Scientist: The target is a bacterial BspA family leucine-rich repeat surface protein.

Target sequence: MKYQPKNTIELEVLLSDESIYLGDIDTSLITDMSCLFANDIGAKCPNRKDFSGISSWDVSKVTDMSHMFEHCYVFNENISVWDVSFVKNMERMFDECNFFAQDISSWDVSGCENMSGMFSGCYAFNQPLNSWNMGKVRDMSDMFSTAETFN

Starting minibinder: SSNDLLKILIALYAITLKLAAKAVEELRKSKKMSKKEKKKRKAYIRYVIRRLIKRTGEALAIEGYFDDDQRKKLKGIRKEAKKLLAKLEKVN

The structures and binding effects here may be plausible, but all are predicted rather than measured.

What does the binder swap E58T do in the first trial?

Colleague: Predicted binding is greatly reduced. On binder helix 2, threonine still touches target I9 and removes a negative charge near target D32, which sounds helpful. Elsewhere, binder L9 and Y44 lose packing while R51 and R55 gain contacts, so the cause is unclear. The start remains the working design.

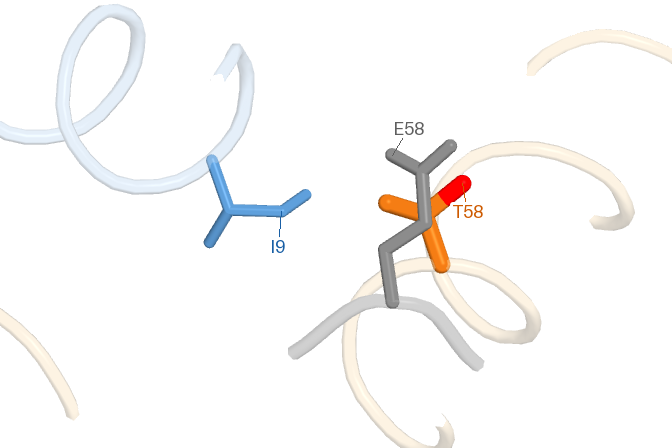
E58T beside target I9, with the old side chain gray, the new one orange and target residues blue. Each close-up shows one of several predicted models, with close polar atoms joined by dashes; the discussion ignores those that don't recur across predictions.

Scientist: What about R41A+K54A?

Colleague: The pair ranks far lower. On helix 2, R41 rests against target I41 and K54 forms a salt bridge with target D32. With both cut back to alanine, the binder has no reliable placement. This trial cannot separate the two effects.

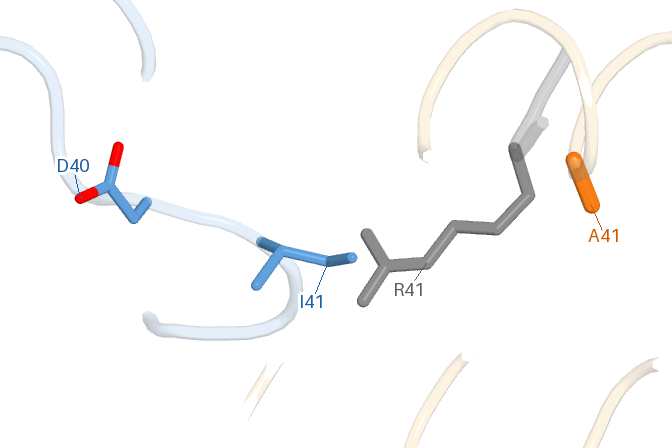
R41A with target D40 and I41.

Scientist: How does R51M fare?

Colleague: Predicted binding is improved, and the swap enters the working design. Arginine at this helix 2 position only grazes target S34, whereas methionine packs against target C35. A flexible, nonpolar side chain probably suits that cysteine better than a charged one.

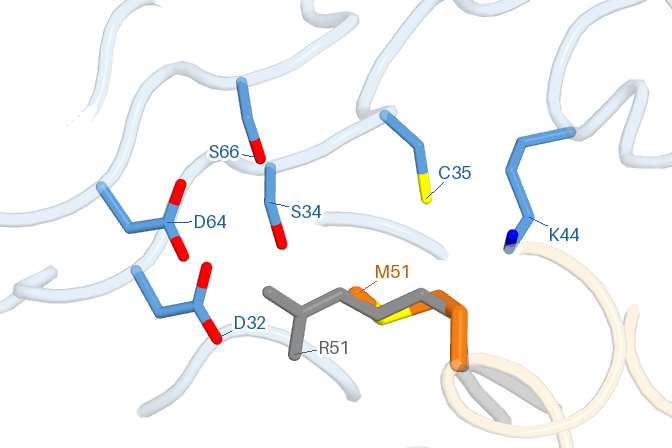
R51M with target D32, S34, C35, K44, D64 and S66.

Scientist: And Y47K, a turn away?

Colleague: By the model, that variant is much less likely to bind. Tyrosine lies against target H67, and with lysine no dependable bound arrangement emerges. The broad ring may supply packing that a slender, charged chain cannot.

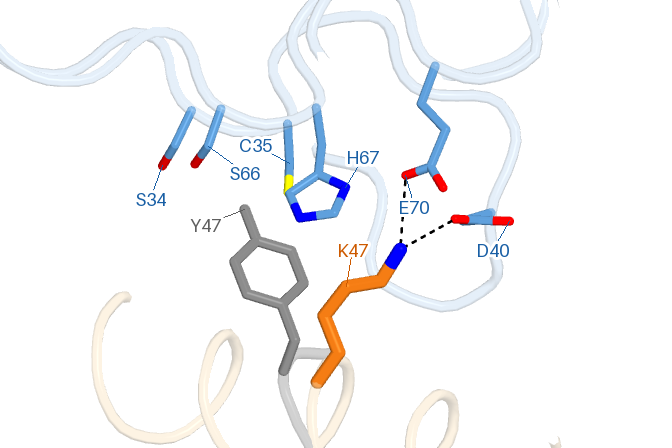
Y47K with target residues including C35, H67 and E70.

Scientist: What happens with Y13E, on helix 1?

Colleague: It is computed to be strongly unfavorable. Tyrosine hydrogen-bonds to target E12, while the glutamate variant cannot be placed with confidence. A likely reason is that it replaces a hydrogen-bond donor with a charge that repels that partner.

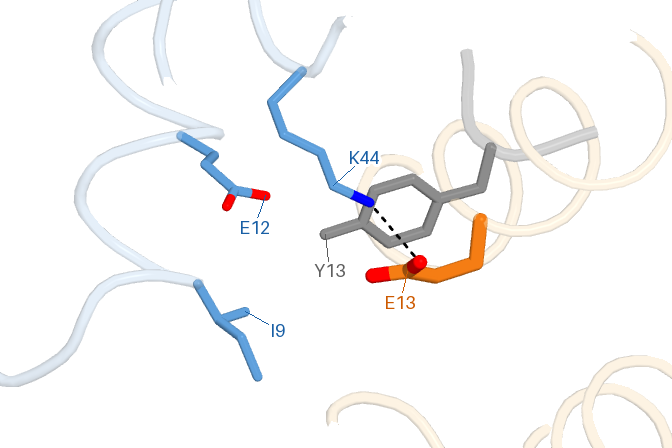
Y13E with target I9, E12 and K44.

Scientist: How does the R55H trial turn out?

Colleague: It ranks far below the working design. From helix 2, R55 forms salt bridges with target E12 and D32, hydrogen-bonds to the side chain and backbone of target S34, and lies along target T8 and I9. Histidine leaves the docking uncertain, presumably because it is too short and too seldom charged to maintain that network.

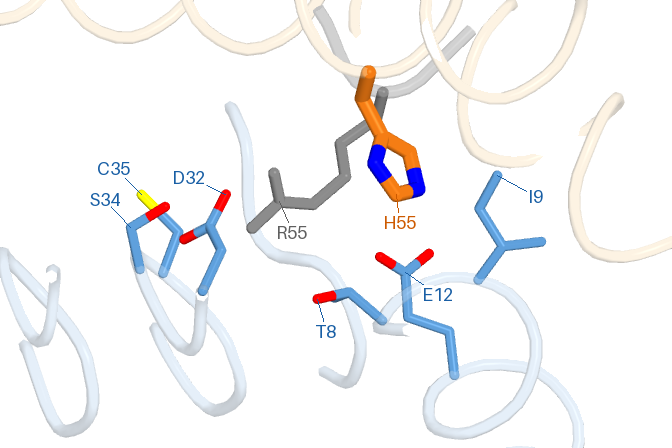
R55H with target T8, I9, E12, D32, S34 and C35.

Scientist: What about reversing a charge with R41E?

Colleague: Predicted binding is essentially unchanged, so R41 stays. In the working design it only brushes target I41, and glutamate makes no consistent contact. That tolerance points toward K54A as the costly half of the earlier pair, though it doesn't prove it.

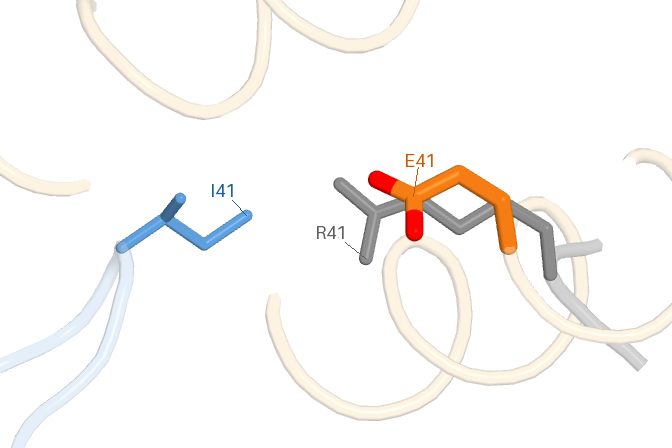
R41E beside target I41.

Scientist: And Y13F?

Colleague: It is predicted to weaken binding sharply. Phenylalanine lacks the hydroxyl that bonds to target E12, and only skims that residue and target I9. Binder R55 also loses its links to target D32 and the S34 backbone, and binder E58 comes off target I9. The hydroxyl may therefore help organize the neighboring polar network.

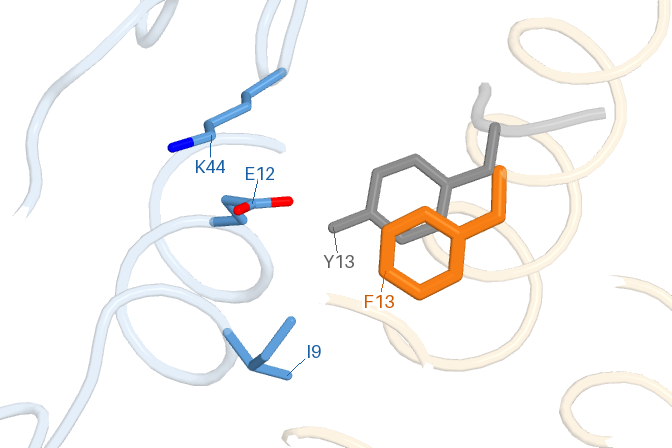
Y13F with target I9, E12 and K44.

Scientist: What does L5S+R55E do?

Colleague: Predicted binding drops steeply. On helix 1, serine trades leucine's packing against target V13 and D17 for a hydrogen bond to target S16. Binder E55 finds a salt bridge with target K44, but gives up arginine's polar network and sits near the negative target E12. New contacts elsewhere apparently don't compensate, and either swap could contribute to the loss.

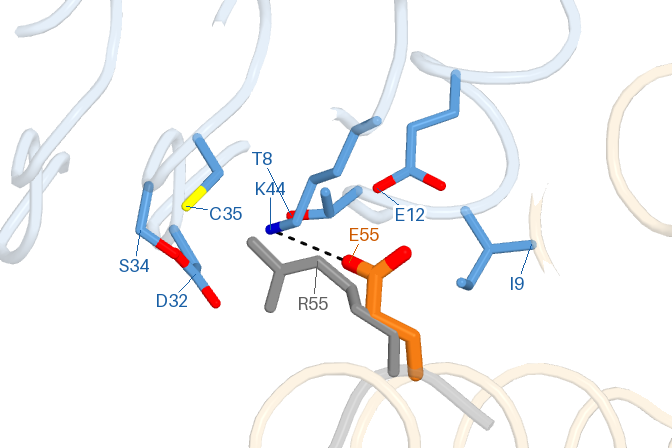
R55E with target residues including I9, E12, D32 and K44.

Scientist: And the trial with I45L+Y65R?

Colleague: That pair ranks much lower. Position 45 on helix 2 hardly reaches target I41 with either side chain. In the binder's loop, Y65 packs against target E10, which arginine scarcely meets, and binder R55 also loses contact with target T8. Lost aromatic packing is a plausible cause, but neither swap is isolated.

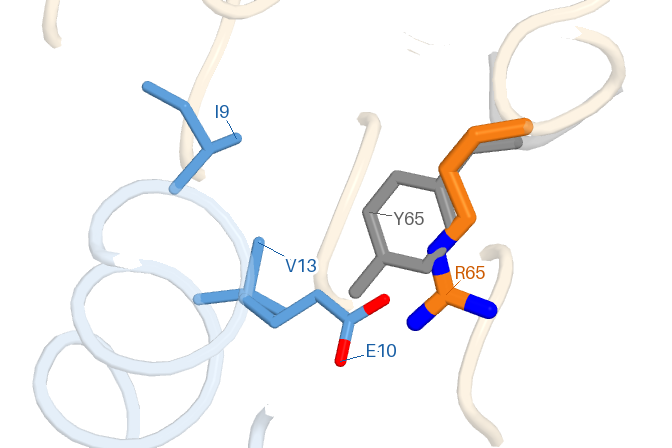
Y65R with target I9, E10 and V13.

Scientist: How about L6R, on helix 1?

Colleague: It is computed to be favorable, and joins R51M in the working design. Both leucine and arginine lean on target V13, so the contacts don't explain the gain. Arginine's nonpolar stem may preserve the packing while its charged tip faces water.

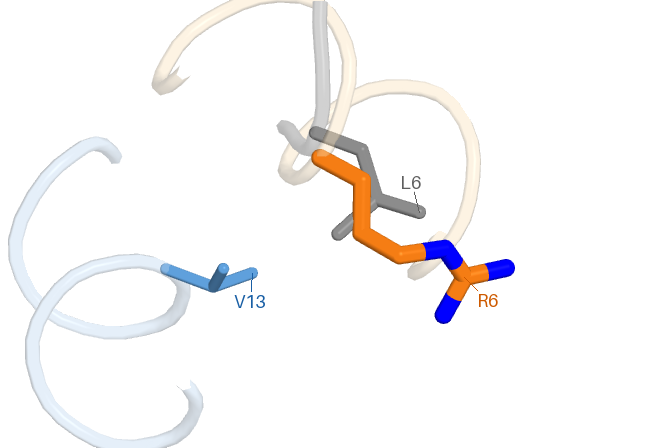
L6R beside target V13.

Scientist: And next door, L5I?

Colleague: The model makes that variant far less likely to bind. Isoleucine meets target V13 and D17 just as leucine does, leaving no obvious explanation. Its branch next to the backbone might fit the helix or the surface less well.

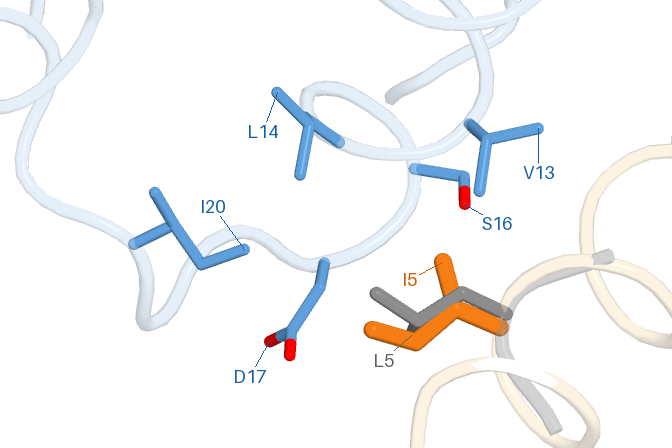
L5I with target V13, L14, S16, D17 and I20.

Scientist: What comes of R55H+F66E?

Colleague: Predicted binding is severely reduced. The swaps remove the arginine linking target E12, D32 and S34, and put a charge where the binder's loop residue F66 covers target I9. No convincing complex results. R55H was already very costly alone, so this says little about F66E.

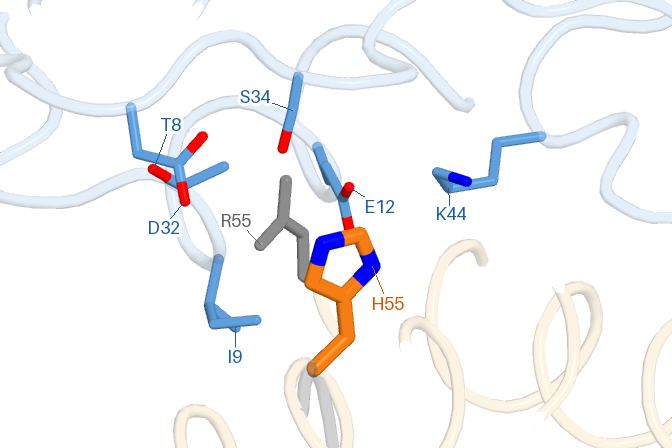
R55H, with the variant laid onto the earlier design's pose, near target residues including E12, D32 and S34.

Scientist: What about R55K?

Colleague: It ranks lower, though the penalty is smaller than with histidine. Lysine keeps the salt bridge to target E12 but loses the links to target D32, S34 and I9. Positive charge seems to do part of the job, while arginine's broad, forked end can engage several partners at once.

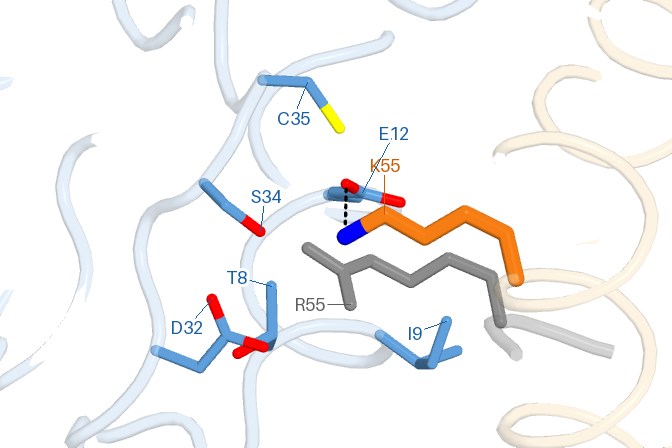
R55K with target T8, I9, E12, D32, S34 and C35.

Scientist: How does K54I fare?

Colleague: It is computed to be highly unfavorable. Isoleucine cannot replace lysine's salt bridge to target D32, and the binder's position becomes uncertain. This fits the earlier trial containing K54A and suggests that the charge pair matters.

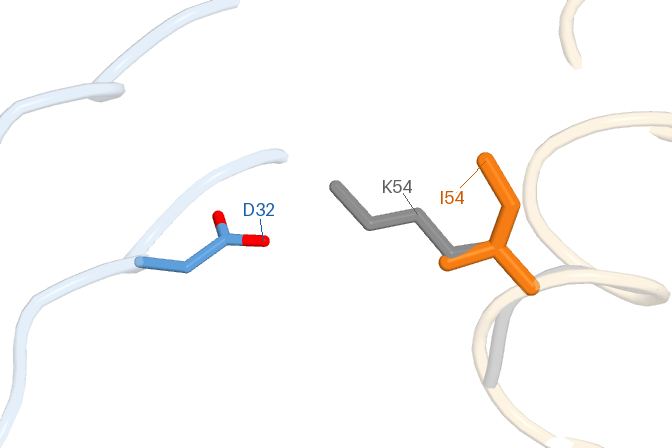
K54I, with the variant laid onto the earlier design's pose, beside target D32.

Scientist: And S2M+I8R?

Colleague: Together they are predicted to strengthen binding, and both are kept. Near the start of helix 1, S2 makes only glancing contact with target V13, whereas methionine settles against target L14. Binder position 8 touches target S16 before and after. The added nonpolar packing could explain the gain, but neither swap can take the credit alone.

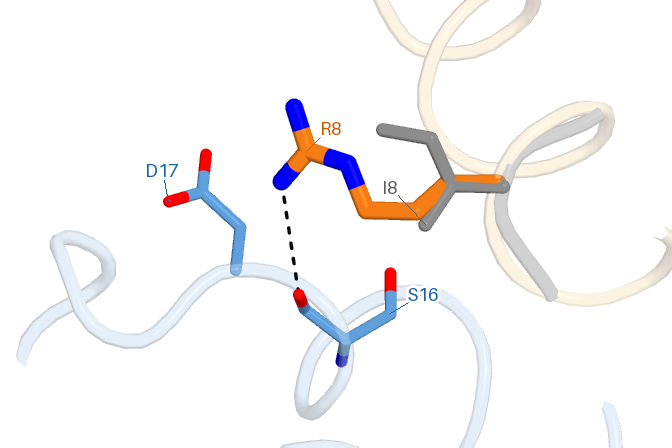
I8R with target S16 and D17.

Scientist: Which design is best overall?

Colleague: The one carrying S2M+L6R+I8R+R51M. It ranks far higher than the start, and its interface is predicted with confidence.

Final sequence: SMNDLRKRLIALYAITLKLAAKAVEELRKSKKMSKKEKKKRKAYIRYVIRMLIKRTGEALAIEGYFDDDQRKKLKGIRKEAKKLLAKLEKVN

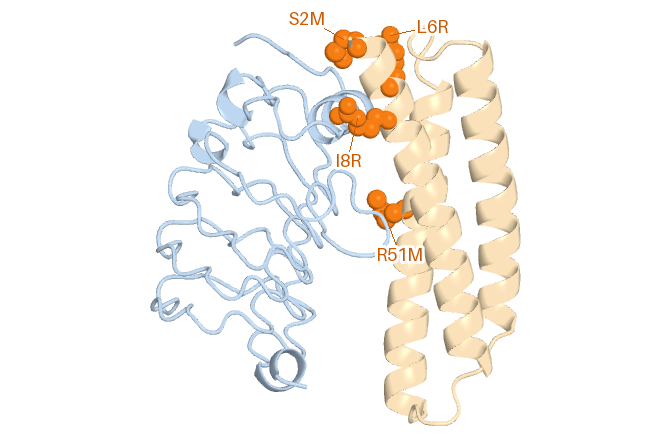
The whole final complex, with the target pale blue, the binder pale orange and side chains that differ from the start as orange spheres.

Scientist: So what does this target want from a binder?

Colleague: The predictions favor a precise polar center. That means arginine at binder position 55 for target E12, D32 and S34, lysine at 54 for target D32, and tyrosine at 13, with its hydroxyl, for target E12.

Around that center, they favor well-fitted packing: leucine at 5 on target V13 and D17, tyrosine at 47 on target H67, and methionine at 51 on target C35. Arginine suits position 6. Binder M2 and R8 are supported only as a pair, and the case for the loop aromatics Y65 and F66 rests on their contacts and on combined swaps. Position 41 tolerates a charge reversal.

The predictions argue against placing acidic side chains beside target E12, removing the positive charges facing target D32, or assuming that a similar residue is a safe substitute. L5I, Y13F and R55K all look conservative, yet each reduces predicted binding.